# Sequence variants of a minibinder against a barstar domain protein

The target is a barstar (barnase inhibitor) domain-containing protein.

Target sequence: MTEDSAGRLVVTLDLGGVTDKAGLMDRCVRDLALPDWFGRNWDALADSLADPSVWPEGAADRGLVLVVEGWRAYAEARPDEWAVAEEVFAEATDRGPGLFVTLGPGGSGGSSRQAADQPG

Starting binder sequence: SILDLLAAAARKYAGEPFAALIFTIMREFVRALLEEVGGQEEKRRKITELAREAVSALEELIAKFPGMTPSERRKGLVKINFKYIREIEKVAQ

Predicted structure:
Amino acid sequence: MTEDSAGRLVVTLDLGGVTDKAGLMDRCVRDLALPDWFGRNWDALADSLADPSVWPEGAADRGLVLVVEGWRAYAEARPDEWAVAEEVFAEATDRGPGLFVTLGPGGSGGSSRQAADQPG
Amino acid sequence: SILDLLAAAARKYAGEPFAALIFTIMREFVRALLEEVGGQEEKRRKITELAREAVSALEELIAKFPGMTPSERRKGLVKINFKYIREIEKVAQ
């Protein structure tokens, strides 16, 4: 399952193929199961990461670890925008009780166990 | 080996769950990158060197934890993680 050694829920934010803010927000909705009223902007993301009531089931009690993978293409395509995303994640760790955000593989590491590129 | 060092650090700092998690994630990250670069010895050396530096930086931060708030501890851990994962990933490219 997806737990760390302290029993926290571990979620992978998979940014494979993502190169901009809209794609990042789509992946946040999908991987964090954000509600349909999520505003898809940096402030909304920061608020959601700071609010355990919108996190995946069980995370509010156990804590949430968010492992961000596949970010290299975004960082290369839009480095200034990616820097904003990093700041949002860093501040969320401070604001979200029991939240920890960490970087995993940035690109070719095959973050999930798919092992295959995903052209549609 | 660097992979053994990272695993040992994760166990040594099990009482600091966020730090232990970073060591665990970094171990798997470094293992995957070393496999990808294969026999490219200069890249392997640089990856290993940076991973050792990351361990040292994390240990130095953890040693300062008694004087830090929980928020400061988490911010420091995130900052070191983001820095070294980016630097190590760049070497593999």
């Amino acid at each position: 399952m997806t737990e760390d050694s302290a029993g926290r829920l571990v979620v992978t934010l998979d940014l494979g193929g993502v190169t901009d803010k809209a794609g990042l927000m789509d992946r946040c909705v999908r991987d964090l199961a954000l509600p349909d009223w999520f505003g898809r902007n940096w402030d909304a993301l920061a608020d959601s990461l700071a609010d355990p009531s919108v996190w995946p089931e069980g995370a509010a009690d156990r804590g949430l670890v968010l492992v961000v993978e596949g970010w290299r293409a975004y960082a290369e395509a839009r480095p200034d925008e990616w820097a904003v995303a990093e700041e949002v994640f860093a501040e969320a760790t401070d604001r979200g009780p029991g939240l920890f955000v960490t970087l995993g593989p940035g690109g070719s590491g095959g973050s999930s166990r798919q092992a295959a590129d995903q052209p549609g | 080996s660097i992979l053994d060092l990272l695993a040992a650090a994760a166990r040594k700092y099990a009482g600091e769950p966020f730090a232990a998690l970073i060591f665990t994630i970094m171990r798997e990250f470094v293992r995957a990158l070393l496999e990808e670069v294969g026999g490219q010895e200069e890249k392997r050396r640089k990856i290993t060197e940076l991973a050792r530096e990351a361990v040292s930086a994390l240990e130095e931060l953890i040693a300062k934890f008694p004087g830090m708030t929980p928020s400061e501890r988490r911010k420091g851990l995130v900052k070191i993680n983001f820095k070294y994962i980016r630097e190590i990933e760049k070497v593999a490219q």

All structures and binding outcomes described here are computational predictions; none has been measured.

## Round 1

F82→Q + E89→L ranks worse than the starting design, which remains the baseline. Originally, binder F82, in helix 4, rests against target E86 and the strand residues V101, T102 and L103, while binder E89 forms a salt bridge with target R72. The variant cannot be placed reliably on the target, so its contacts are unknown. Loss of the aromatic ring is a plausible cause, but the changes are not tested separately.

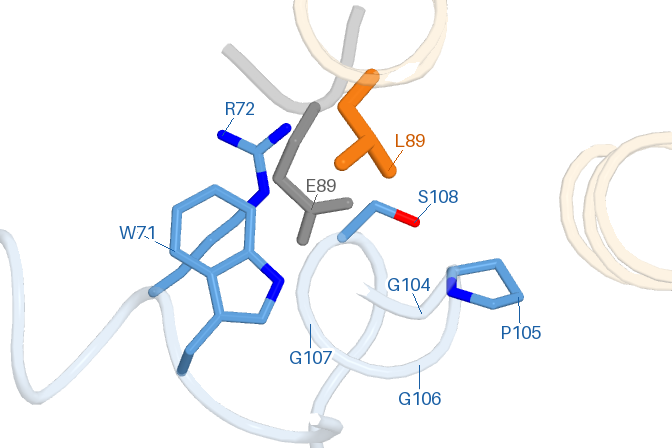
E89→L near target W71, R72 and G106, with the old side chain in gray, the new one in orange and target residues in blue. Throughout, dashed lines are the polar contacts of just the one model drawn; only those that persist from model to model count as bonds in the text.

## Round 2

I85→Q + E89→A scores far above the starting design and becomes the baseline. Binder Q85 keeps the isoleucine's contact with target L103 and adds hydrogen bonds to target T102 and the L103 backbone. One turn along helix 4, A89 gives up the salt bridge and sits against target W71 and R72. An amide probably suits the strand's available polar groups, and a methyl group may let the helices fit closely, though either change could supply most of the gain.

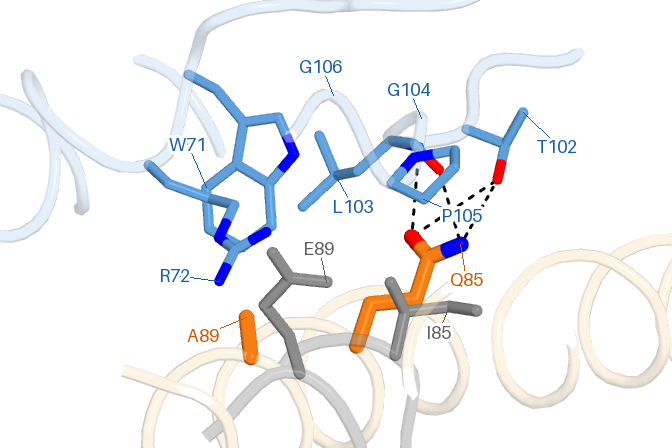
I85→Q and E89→A with target W71, R72, T102 and L103.

## Round 3

K79→A + A89→G is expected to hurt greatly and is not kept. Shortening binder K79 removes its contact with target A90, and binder G89 only grazes target W71 and R72, where alanine fits. Both changes strip contact surface from helix 4, and glycine may also destabilize the helix.

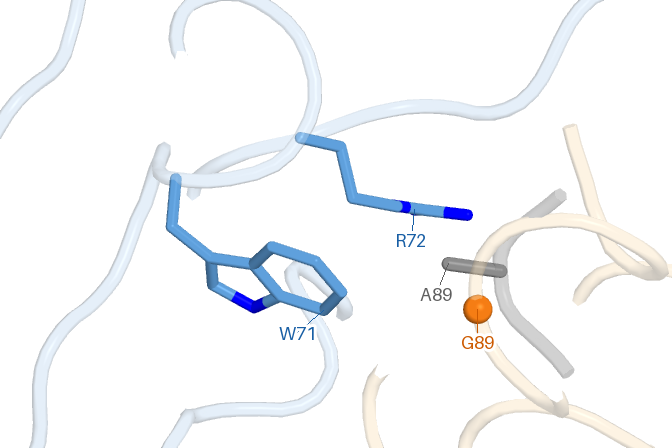
A89→G beside target W71 and R72.

## Round 4

With F82→E + Q85→F, the design is far less likely to bind, by the model, and the baseline stands. No dependable bound arrangement emerges. In the baseline, binder F82 lies among target E86, F89 and V101 to L103, so a glutamate there would bring charge into a largely nonpolar site beside another acid. Phenylalanine at binder position 85 could not reproduce the glutamine's hydrogen bonds. Either could explain the drop.

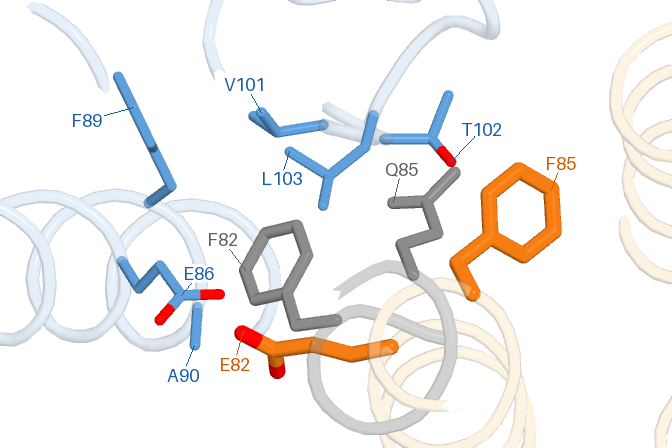
F82→E and Q85→F with target E86, F89 and V101 to L103.

## Round 5

I22→V + L33→D, both in helix 2, ranks far worse than the baseline. Binder V22 still meets target F100. Binder D33 trades the leucine's nonpolar contact with target P105 for hydrogen bonds to the backbone of target G106 and G107, and binder E36 loses its salt bridge to target R72. The new bonds may not repay the cost of pulling a carboxylate out of water, although the smaller valine could also contribute.

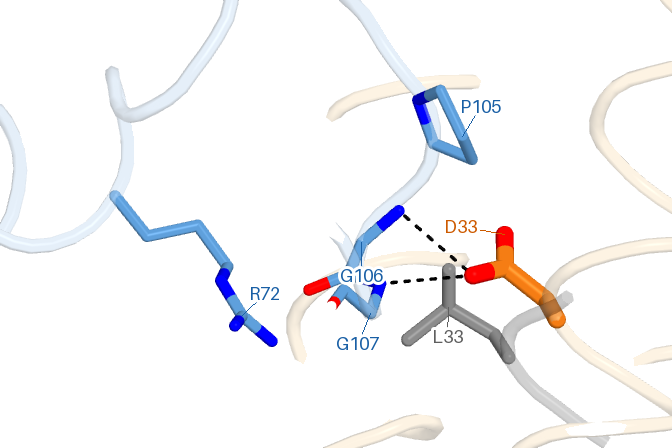
L33→D near target R72, P105, G106 and G107.

## Round 6

The variant I25→L + R86→K is expected to be a weaker binder than the baseline. Binder L25 retains contact with target F100 and T102 and also reaches V65. Binder K86, like the arginine, lies against target W71 and pairs with target E86. Binder F29 parts from target W71, but these small differences do not clearly explain the decline.

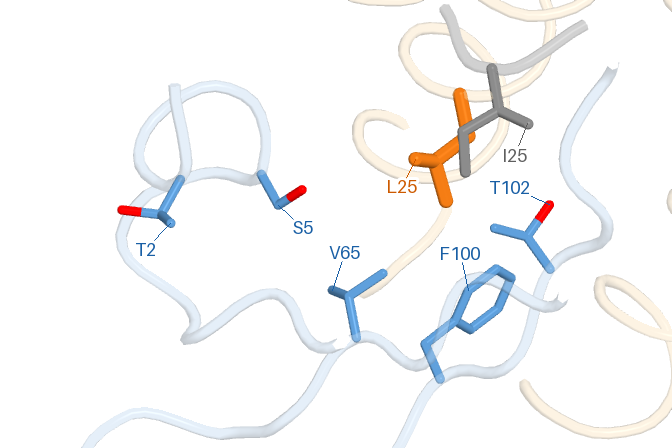
I25→L among target V65, F100 and T102.

## Round 7

F82→S + A92→Q scores far below the baseline. Where the binder's phenylalanine spans target E86, F89 and V101 to L103, serine only brushes E86 and L103. Near the end of helix 4, binder Q92 gains a hydrogen bond to target R72. Together with rounds 1 and 4, this suggests that position 82 needs a large hydrophobic side chain, although each replacement comes with a second change.

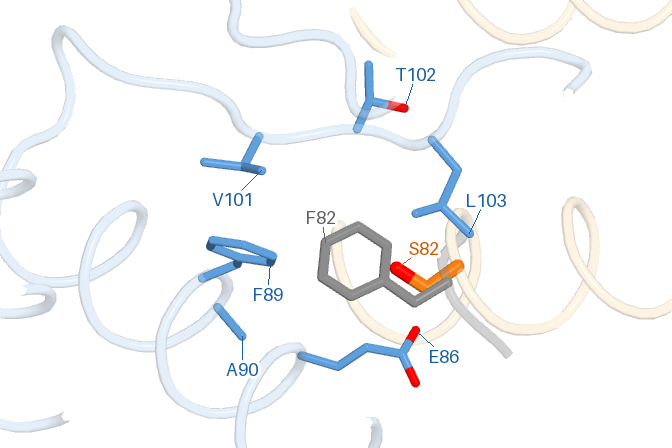
F82→S facing target E86, F89 and V101 to L103.

## Round 8

By the model, K75→D + Q93→R makes binding much less likely, and it is set aside. Binder K75 forms a salt bridge with target E91 and touches target D94, whereas D75 holds no lasting contact. Binder R93 turns a hydrogen bond with target E76 into a salt bridge. The binder shifts, and its R74 loses a hydrogen bond to the target T93 backbone while approaching the like-charged target R8. Repulsion between the new aspartate and the target's acidic patch may drive this movement.

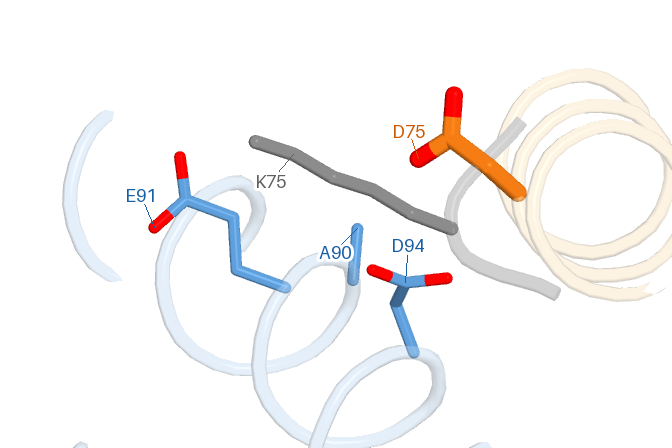
K75→D opposite target A90, E91 and D94.

## Round 9

F18→D + S71→G ranks better, and both changes join those of round 2 in the baseline. Binder D18, in helix 2, still touches target F100 and now forms a salt bridge with target R8, which the phenylalanine merely leans against. Binder G71 loses the serine's hydrogen bond to target D94, but nearby binder R74 gains hydrogen bonds to the backbone of target D94 and G96 and a contact with target F100. The benefit may come from the charge pairing, from better seating of R74, or from both.

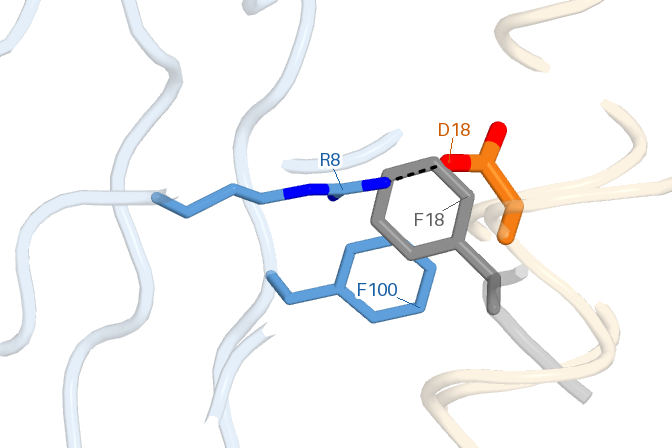
F18→D beside target R8 and F100.

## Round 10

D18→I + E36→H scores about level with the new baseline and is not carried forward. Binder I18 keeps the contact with target F100 but cannot pair with target R8, and binder H36 lacks the glutamate's salt bridge to target R72. Neither charge pair seems essential, perhaps because water competes for such interactions. The gain in round 9 may therefore owe little to the salt bridge itself.

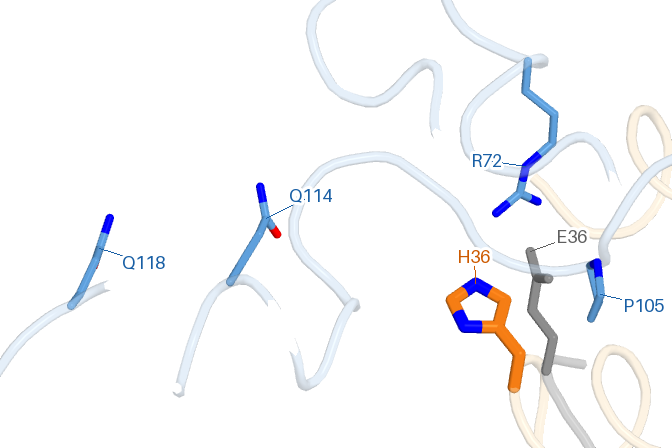
E36→H near target R72, P105, Q114 and Q118.

## Round 11

L21→N + Q85→L is expected to hurt. Binder L21 nestles against target S5, R8 and F100, while asparagine makes only faint contact with target F100 and T102. Binder L85 touches target W71 and L103 but cannot hydrogen-bond to the strand through its side chain. The variant thus gives up both a nonpolar contact and a polar anchor, and either could be responsible.

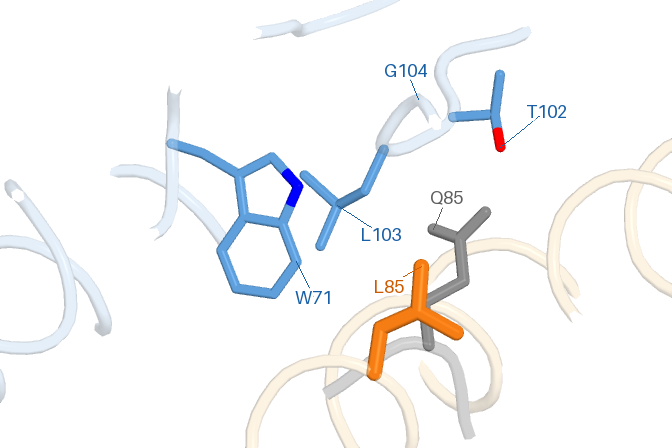
Q85→L with target W71, T102, L103 and G104.

## Round 12

K79→I + Q85→L also ranks worse than the baseline. Binder I79 scarcely reaches target A90, and binder L85 again replaces the strand hydrogen bonds with nonpolar contact. As in round 11, binder F29 leaves target L103 and G104 for W71, and binder A32 separates from target P105. The repeated pattern points to the loss of Q85 as the likely shared cause.

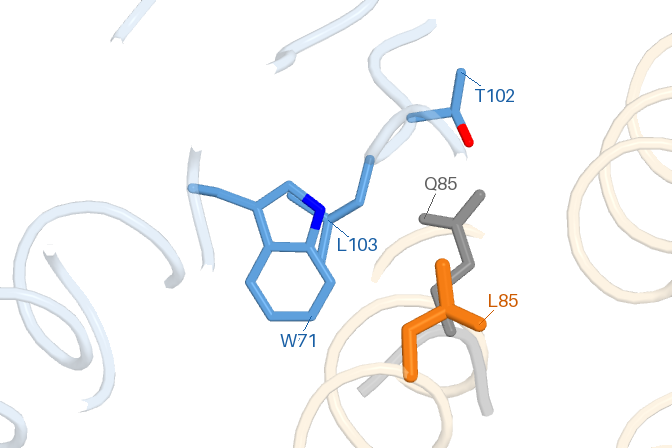
Q85→L against target W71, T102 and L103.

## Round 13

A weaker binder is expected from L77→I + A89→W. The direct partners are unchanged: target F100 for binder position 77, and target W71 and R72 for position 89. In helix 2, however, binder F29 loses target L103 and G104, and binder A32 loses target P105. The bulky tryptophan may alter how the binder sits, although the β-branched isoleucine could also disturb the fit.

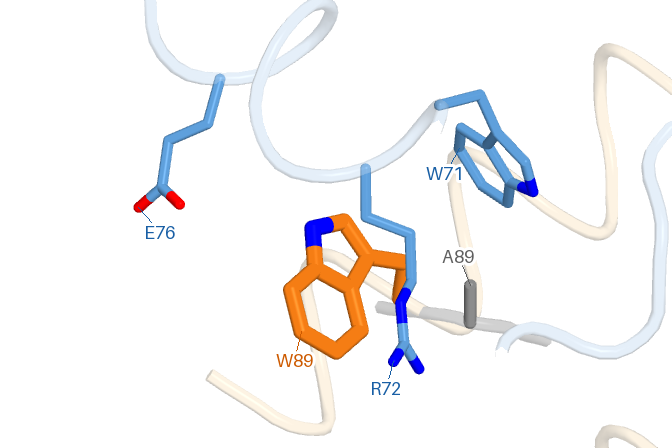
A89→W next to target W71, R72 and E76.

## Round 14

K12→R + E35→K leaves the ranking essentially unchanged, and the baseline is retained. Binder position 12, in helix 1, has no persistent target partner with either side chain. Binder E35 only skims target Q118, and K35 makes no stable contact. Both sites appear too peripheral to matter much, even with a charge reversal.

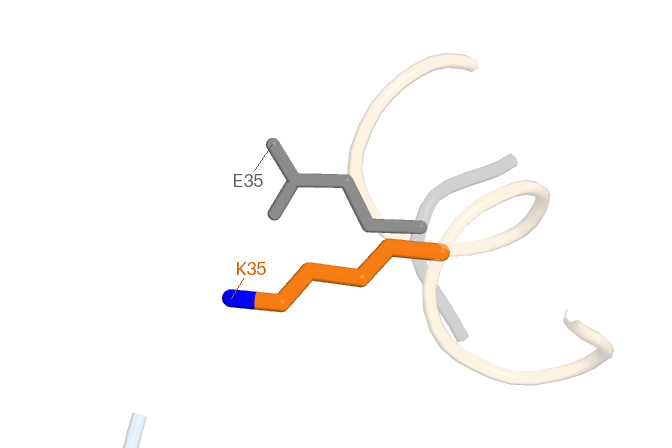
E35→K, with no target residue close enough to be drawn.

## Round 15

By the model, E36→D + K79→H is about as likely to bind as the baseline, which stays. The shorter binder D36 loses the salt bridge to target R72. Binder H79 preserves the contact with target A90 and adds a hydrogen bond to target E87. Loss and gain may cancel, though round 10 also suggests that this salt bridge is dispensable.

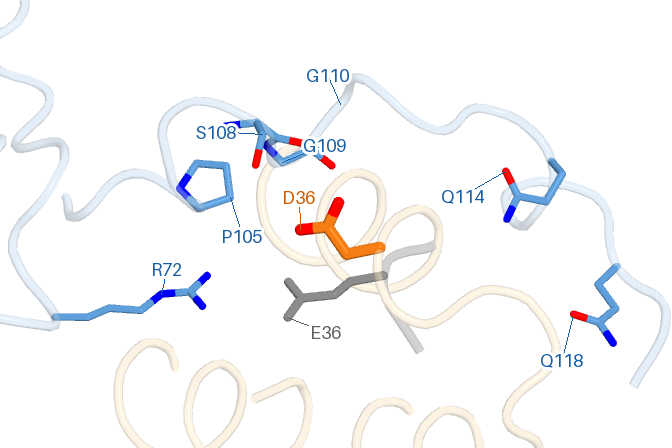
E36→D near target R72, P105 and G109.

## Round 16

E28→N + A32→W ranks alongside the baseline and is not adopted. Asparagine removes a close approach of like charges between binder E28 and target D4, and binder W32 touches target P105 just as alanine does. The lack of benefit suggests that the repulsion is mild and that the larger ring finds little useful extra surface.

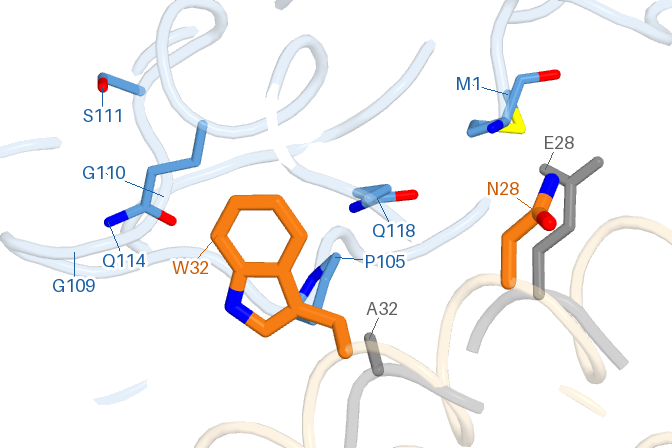
E28→N and A32→W with target M1, P105, Q114 and Q118.

## Round 17

G71→L + V78→Q scores far below the baseline. Binder L71 gains contact with target D94. Binder V78 sits against target T93 and F100, whereas Q78 reaches target A90, F100 and V101 and hydrogen-bonds to the V101 backbone. Meanwhile, binder R74 loses its bond to the target T93 backbone and binder L33 leaves target P105, as both do in round 8. Either larger side chain may crowd the start of helix 4, and burying an amide in place of valine may add a cost.

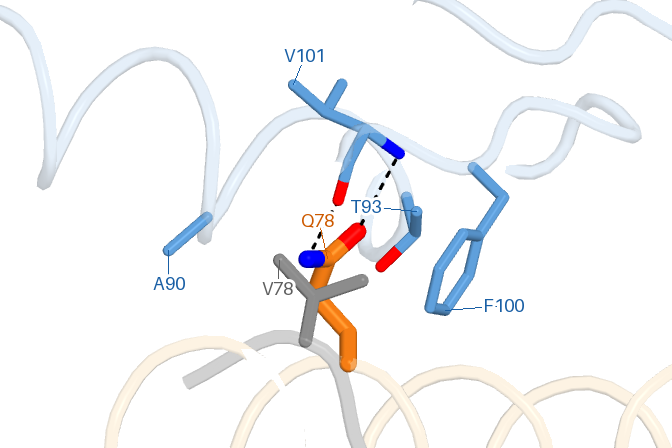
V78→Q among target A90, T93, F100 and V101.

## The best design and what the predictions favor

The best design is the round 9 baseline, F18→D + S71→G + I85→Q + E89→A. It ranks far better than the start, and its interface is predicted with confidence.

Final binder sequence: SILDLLAAAARKYAGEPDAALIFTIMREFVRALLEEVGGQEEKRRKITELAREAVSALEELIAKFPGMTPGERRKGLVKINFKYQREIAKVAQ

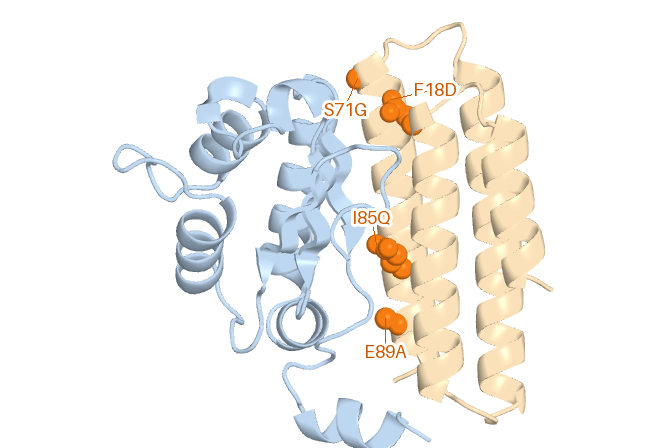
The whole final complex, with the target in pale blue, the binder in pale orange and side chains that differ from the start as orange spheres.

The predictions favor a binder whose helices 2 and 4 cover the target strand from F100 to L103 and its neighboring helices. Because changes come in pairs, preferences at single positions are inferences. In helix 4, the favored pattern is a large hydrophobic ring at 82, a glutamine at 85 that hydrogen-bonds to target T102 and L103, and a small alanine at 89 against target W71 and R72. Earlier in that helix, it includes a small residue at 71, a compact nonpolar one at 78, R74 bonded to the target backbone and K75 paired with target E91. Nonpolar binder residues L21, I22 and L77 surround target F100, while binder F29 and L33 cover target P105.

The predictions disfavor polar replacements at binder positions 21, 33, 78 and 82, an acid at 75, a hydrophobic residue at 85, and glycine or tryptophan at 89. Even conservative changes at 25 and 86 rank worse together. Binder positions 12, 28, 32, 35 and 36 appear tolerant, and 18 accepts aspartate or isoleucine. An added hydrogen bond or salt bridge at the rim is not expected to make up for disturbing the central contacts.